Scientist: How does a small protein grip a site that combines a strand's backbone hydrogen-bonding groups with a helix bearing aromatic and charged side chains? The target is dTTP/UTP pyrophosphatase from Alkaliphilus metalliredigens: MERLILASNSPRRKEILQNLHVKFDIIVSDVDEVFNEKDHPAKIVETLAYLKAEDVANRIDRDAIIIGADTIVVKNGIIGKPKNKQDARDILRTLSGDVHEVITGIVVLDTSSGYTVIDHVVTEVYMKKITDEEIERYIATGEPMDKAGAYGIQGRAAVFVEKIVGDYYNVVGLPICKLGEVLHKHFHINLL

The starting minibinder is: MVKLTKEEKKALHEIRMFLIETGAYAVKFPDGGILIAERIEKEEDKKKFEKLAEKLKKLIEKRR

A model of the two together, with the target as the first chain:
Amino acid sequence: MERLILASNSPRRKEILQNLHVKFDIIVSDVDEVFNEKDHPAKIVETLAYLKAEDVANRIDRDAIIIGADTIVVKNGIIGKPKNKQDARDILRTLSGDVHEVITGIVVLDTSSGYTVIDHVVTEVYMKKITDEEIERYIATGEPMDKAGAYGIQGRAAVFVEKIVGDYYNVVGLPICKLGEVLHKHFHINLL
Amino acid sequence: MVKLTKEEKKALHEIRMFLIETGAYAVKFPDGGILIAERIEKEEDKKKFEKLAEKLKKLIEKRR
Repeated sequence: MERLILASNSPRRKEILQNLHVKFDIIVSDVDEVFNEKDHPAKIVETLAYLKAEDVANRIDRDAIIIGADTIVVKNGIIGKPKNKQDARDILRTLSGDVHEVITGIVVLDTSSGYTVIDHVVTEVYMKKITDEEIERYIATGEPMDKAGAYGIQGRAAVFVEKIVGDYYNVVGLPICKLGEVLHKHFHINLL
Repeated sequence: MVKLTKEEKKALHEIRMFLIETGAYAVKFPDGGILIAERIEKEEDKKKFEKLAEKLKKLIEKRR
């Protein structure tokens, strides 16, 4: 059993940590993602990240450092996963030719002491103007349907992103630079 | 955190939710239950944090 636990079923977050050759376990939380849409987006993602980490902490009976995360796309409100293909079209048209934010909440929780760090990271994402033909071809890949904002920056939507201001890995789903700083300063764990 | 009572877990949950609401980013347990919060800027929020932390401290002290 590893000291680090990722409280997430996200394959993207798993891959980010695996690429650092860090030893960790995955324990998936079972919490409802319920939030008040009137709350500030940063507080929403911090709360959801915390609830995932807390759920895992309450289910294990060992010393561990638990990492929780939650990622949202924000443009005049929170943009979730598309409900269907038409919703995916509407979302992509909204993001097209404009800037939006990706906000990830992170929580690191030590079960032995109860020590907890809660924070968030914001990245601005600039998209080119996307034609209706490009939107249809992208939707046909199936990639949009399980992603907030109807796109994934690591996949075939890479051709839509003109630039970012902030942490690229935050857009993927785990702001590894900030996470590494938190783990080092507060938990004495070095990712590198 | 291992071996916290149900009542203590609830009190700790309230503290952590309060830290999120106020924009603070850390809770530290010095040995035996004194809590330190960082980045709480408003004096009224500091006072409320102290009341929540004292509640948890009293719950822990009862079982010693």

Colleague: It pairs a strand with the target's strand at Thr116 and Ile118, and lays its first helix against the target's helix around Tyr50. All structures and binding changes here come from a model's prediction of each variant's interface, not from measurement.

Scientist: With that design as the baseline, what does the replacement K28H do in the binder's first strand?

Colleague: It is predicted to be neutral. Histidine rests against target Tyr115 as lysine does, which suggests either side chain can cover that ring. The baseline stays.

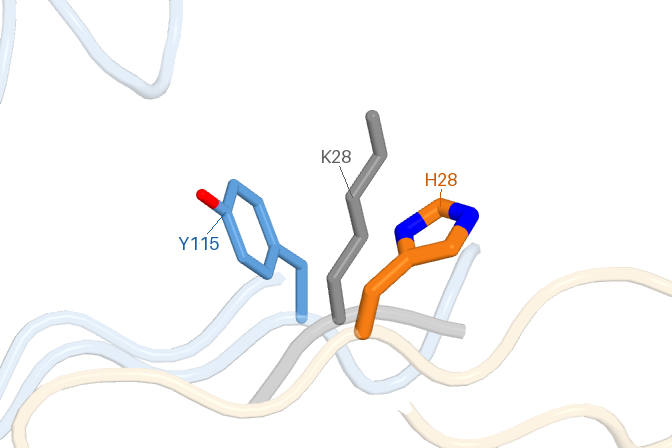
K28H is shown beside target Tyr115, with the old side chain gray, the new one orange and the target's residues blue. Here and below, any dashes link polar atoms that lie close in one sampled model; the text follows the consensus of the predictions, so the two can differ.

Scientist: What about M1L, at the binder's amino terminus?

Colleague: That is expected to hurt, and is dropped. Binder Met1 touches target Thr111 and shares a backbone hydrogen bond with target Ser112. With leucine, the binder's placement is uncertain, so contacts cannot explain the loss.

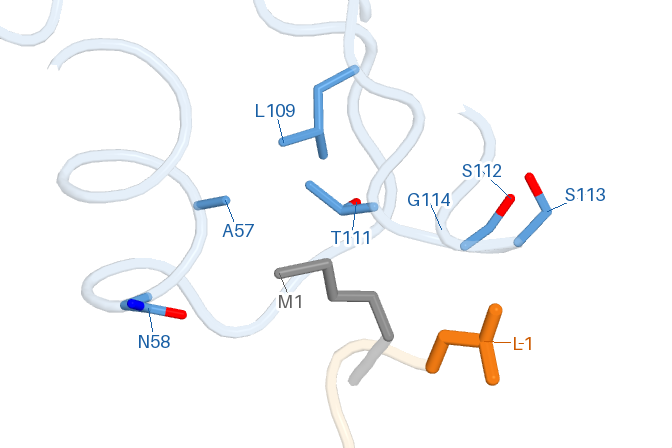
M1L is shown with target residues including Thr111, Ser112 and Ser113.

Scientist: And K42S, in a binder loop?

Colleague: No real change is predicted, so lysine stays. Neither side chain makes lasting contact with the target, which probably explains why removing the charge matters little.

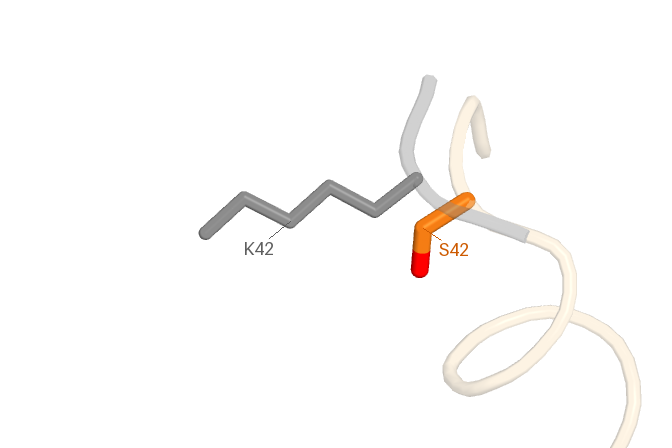
K42S is shown with no target residue near enough to draw.

Scientist: Suppose M1K comes with R16I, in the first helix?

Colleague: The pair is predicted to be neutral and is not kept. Binder Arg16 hydrogen-bonds to target Gly114 and Thr116, whereas isoleucine offers only packing, against target Tyr50, Thr116 and Ile118. The binder shifts, and its Lys1 forms a salt bridge with target Asp63, so gains may offset losses.

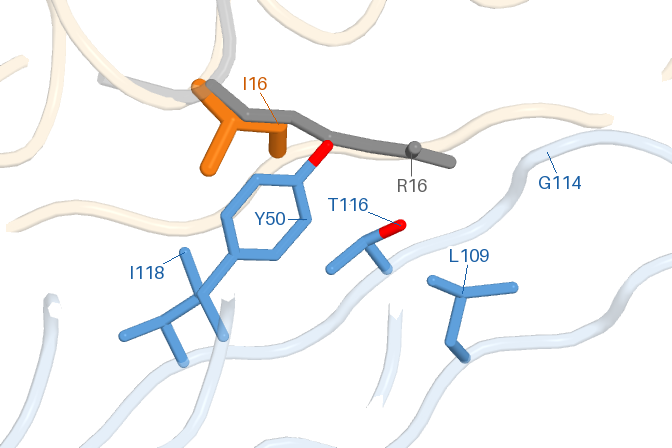
R16I is shown with target Tyr50, Leu109, Gly114, Thr116 and Ile118.

Scientist: How do V2A and L4F fare in the amino-terminal loop?

Colleague: Together they are expected to help, and both enter the baseline. Binder Leu4 has no stable contact, but phenylalanine lies against target Ser112, Ser113 and Gly114, where small residues plausibly leave room for a flat ring. Binder Ala2 settles against target Asp61, which valine only grazes. This trial cannot divide the credit.

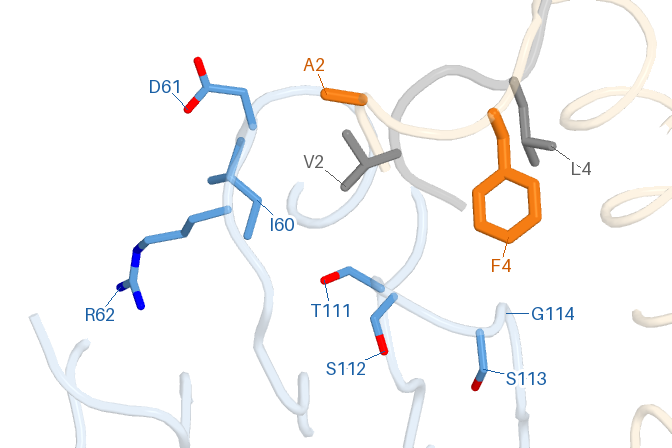
V2A and L4F are shown with target residues including Asp61, Ser112, Ser113 and Gly114.

Scientist: What if F4L restores that leucine while V27L changes the first strand?

Colleague: The predicted effect is neutral, leaving the baseline alone. Binder position 4 loses its packing, while binder Leu27 keeps valine's backbone hydrogen bond to target Thr116. The two effects could be small, or could cancel.

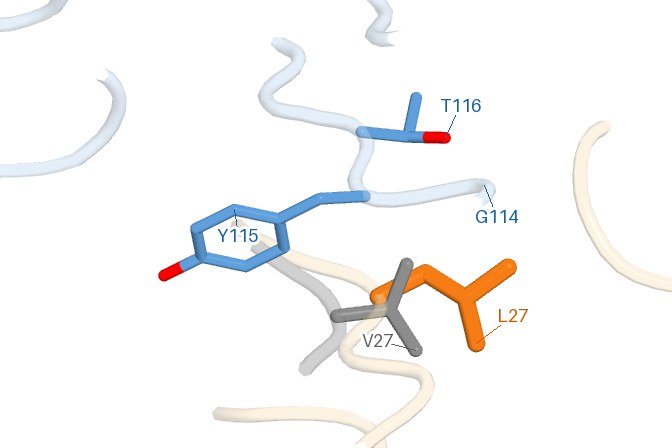
V27L is shown beside target Gly114, Tyr115 and Thr116.

Scientist: What does K28P do to that strand?

Colleague: It is expected neither to help nor to hurt, and lysine remains. Proline only brushes target Tyr115, while binder Ala26 gains contact with target Val117. Close packing at binder position 28 seems dispensable.

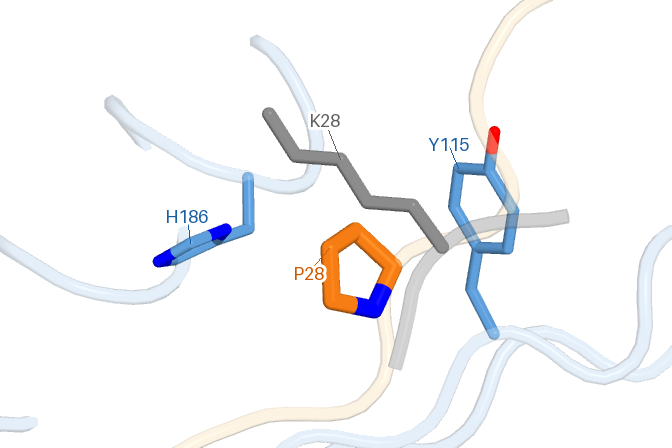
K28P is shown with target Tyr115 and His186.

Scientist: How about F4L with L52K, in the second helix?

Colleague: This pair is predicted to be deleterious and is discarded. Binder Phe4's packing on the target loop disappears. Binder position 52 has no steady contact either way, but a charge replacing leucine might unsettle the fold, so either replacement could be responsible.

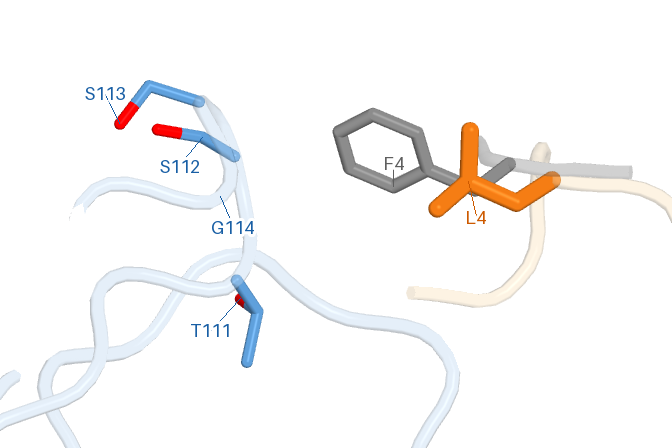
F4L is shown with target Thr111, Ser112, Ser113 and Gly114.

Scientist: And I20K in the first helix, with E38F in the second strand?

Colleague: They are expected to hurt greatly, and neither is kept. In the baseline, binder Ile20 nestles among target Lys43, Glu46, Thr47, Tyr50 and Ile118, while binder Glu38 makes no lasting contact. The variant has no reliable placement. Burying lysine's charge is a plausible cause, though E38F may contribute.

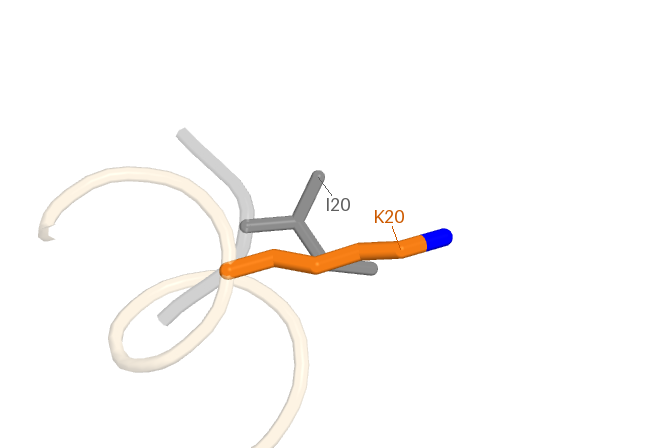
I20K is shown with the old binder laid onto the new pose and no target residue close enough to draw.

Scientist: What happens with I20L and V27S?

Colleague: The combination is predicted to be strongly deleterious, so the baseline stands. Again the binder cannot be placed confidently. Leucine keeps Ile20's hydrophobicity but changes its shape, and serine favors strands less than valine does. Poorer helix packing, weaker pairing with target Thr116, or both could account for it.

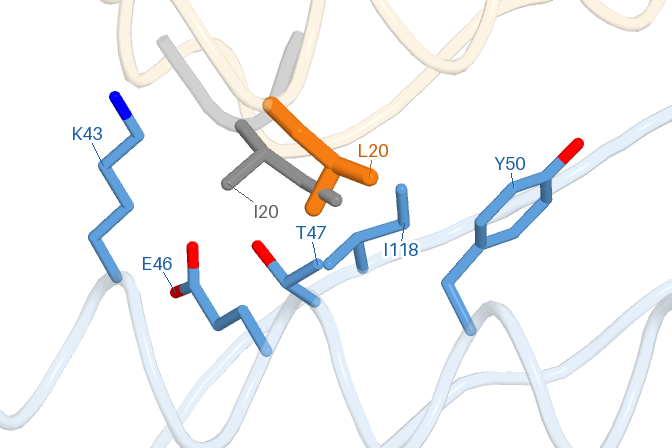
I20L is shown among target Lys43, Glu46, Thr47, Tyr50 and Ile118.

Scientist: What about M1H with F29Y, in the first strand?

Colleague: That trial is predicted to be neutral and is not carried forward. In this baseline, binder Met1 makes backbone hydrogen bonds with target Ala57 and Ile60; histidine instead touches target Asp63. Binder residue 29 trades packing on target Ser113 and Gly114 for packing and a backbone hydrogen bond with target Tyr115. The exchanges appear roughly even.

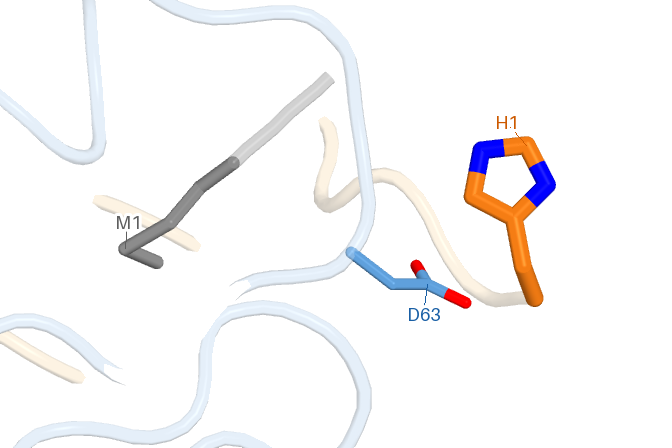
M1H is shown near target Asp63, with the old binder laid onto the new pose.

Scientist: And E21D in the first helix, with A26M in the first strand?

Colleague: Little change is expected, and the baseline holds. Binder Glu21's salt bridge to target Lys43 gives way to a backbone hydrogen bond with the shorter aspartate. Binder Met26 reaches target Tyr115, Val117 and His186, where alanine makes scant contact, perhaps compensating.

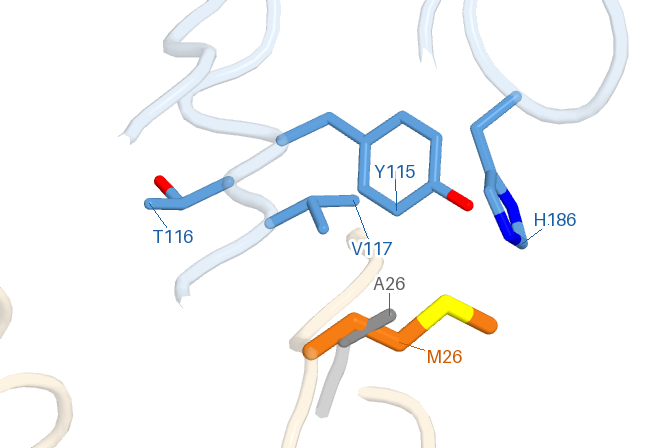
A26M is shown with target Tyr115, Thr116, Val117 and His186.

Scientist: How does M17E, in the first helix, fare alongside K28F?

Colleague: The pair is expected to hurt badly and is rejected. Binder Met17 and Lys28 lie against target Tyr50 and Tyr115, respectively, but the variant's pose is unreliable. Since position 28 tolerates histidine and proline, suspicion falls on a carboxylate replacing methionine against an aromatic ring, although phenylalanine is not cleared.

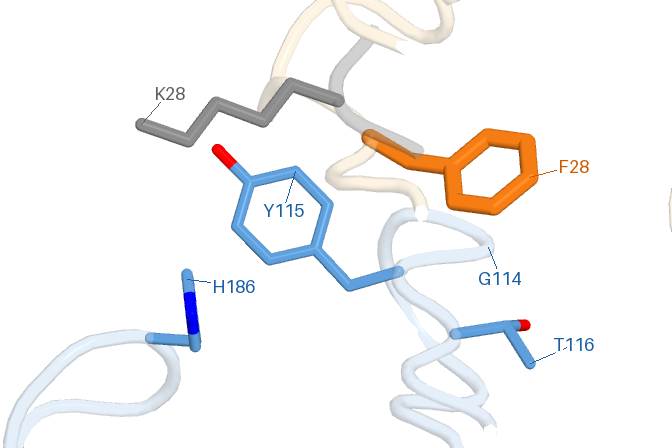
K28F is shown with target Gly114, Tyr115, Thr116 and His186.

Scientist: What about F4L with I36H, in the second strand?

Colleague: A deleterious effect is predicted, so neither is adopted. Binder position 4 again loses its hold on the target loop. Binder position 36 lacks stable target contact before and after, so any cost from the more polar histidine may arise within the binder.

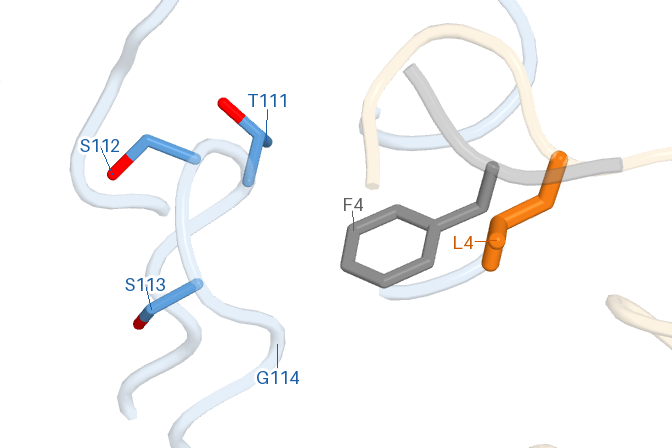
F4L is shown beside the target stretch from Thr111 to Gly114.

Scientist: Suppose K3R in the amino-terminal loop accompanies P30D in the first strand?

Colleague: They are predicted to be beneficial, and both join the baseline. Binder Lys3 has no steady partner, whereas arginine forms a salt bridge with target Asp63 and touches target Ser112. Its broad guanidinium group may engage the carboxylate more readily. Binder position 30 makes no lasting contact either way, but an indirect contribution remains possible.

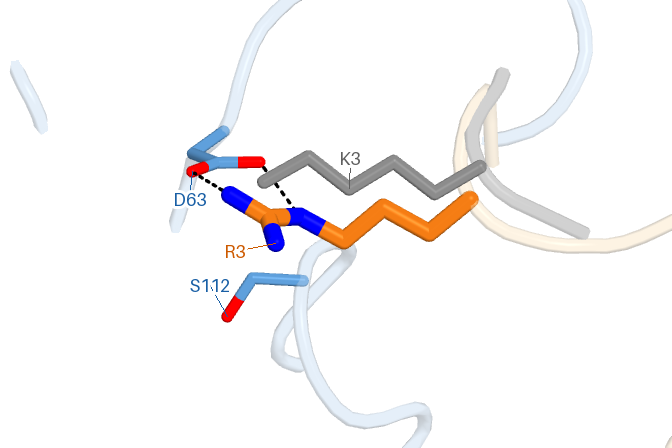
K3R is shown with target Asp63 and Ser112.

Scientist: What does V27L do on its own?

Colleague: It is expected to help, and is kept. The backbone hydrogen bond to target Thr116 persists, so this residue's contacts do not explain the gain. Binder Leu19 now meets target Ile118, while binder Arg39 loses its salt bridge to target Asp119, suggesting subtle repacking. A similar benefit may offset F4L in their neutral joint trial.

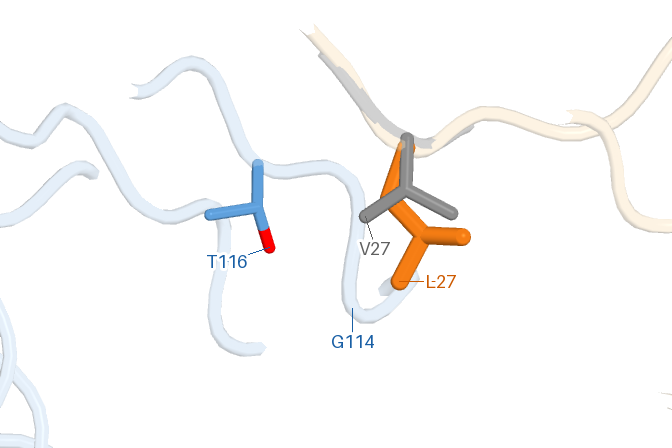
V27L is shown with target Gly114 and Thr116.

Scientist: Which design comes out best overall?

Colleague: The one carrying V2A, K3R, L4F, V27L and P30D. Its interface is confidently modelled, and it is predicted to bind far better than the start: MARFTKEEKKALHEIRMFLIETGAYALKFDDGGILIAERIEKEEDKKKFEKLAEKLKKLIEKRR

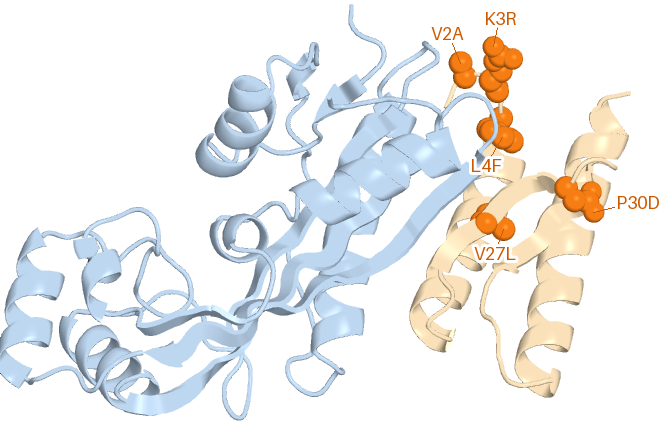
The final complex is shown with the target pale blue, the binder pale orange and side chains that differ from the start as orange spheres.

Scientist: So what does this target want from a binder?

Colleague: The predictions favor a helix with hydrophobic Met17 and Ile20 against target Tyr50. Around them, polar binder residues find partners: His13 with target Glu54, Arg16 with target Thr116, and Glu21 with target Lys43. In the binder's strand, Tyr25 and residue 27 pair through their backbones with target Ile118 and Thr116, with leucine preferred to valine at 27. In its loop, paired replacements point to arginine at 3 for target Asp63 and an aromatic ring at 4 over target Ser113 and Gly114.

The predictions disfavor leucine at binder position 1. They also argue against charge at binder positions 17 or 20, reshaping Ile20, serine at 27 and giving up Phe4, though each of those cautions rests on replacements made in pairs.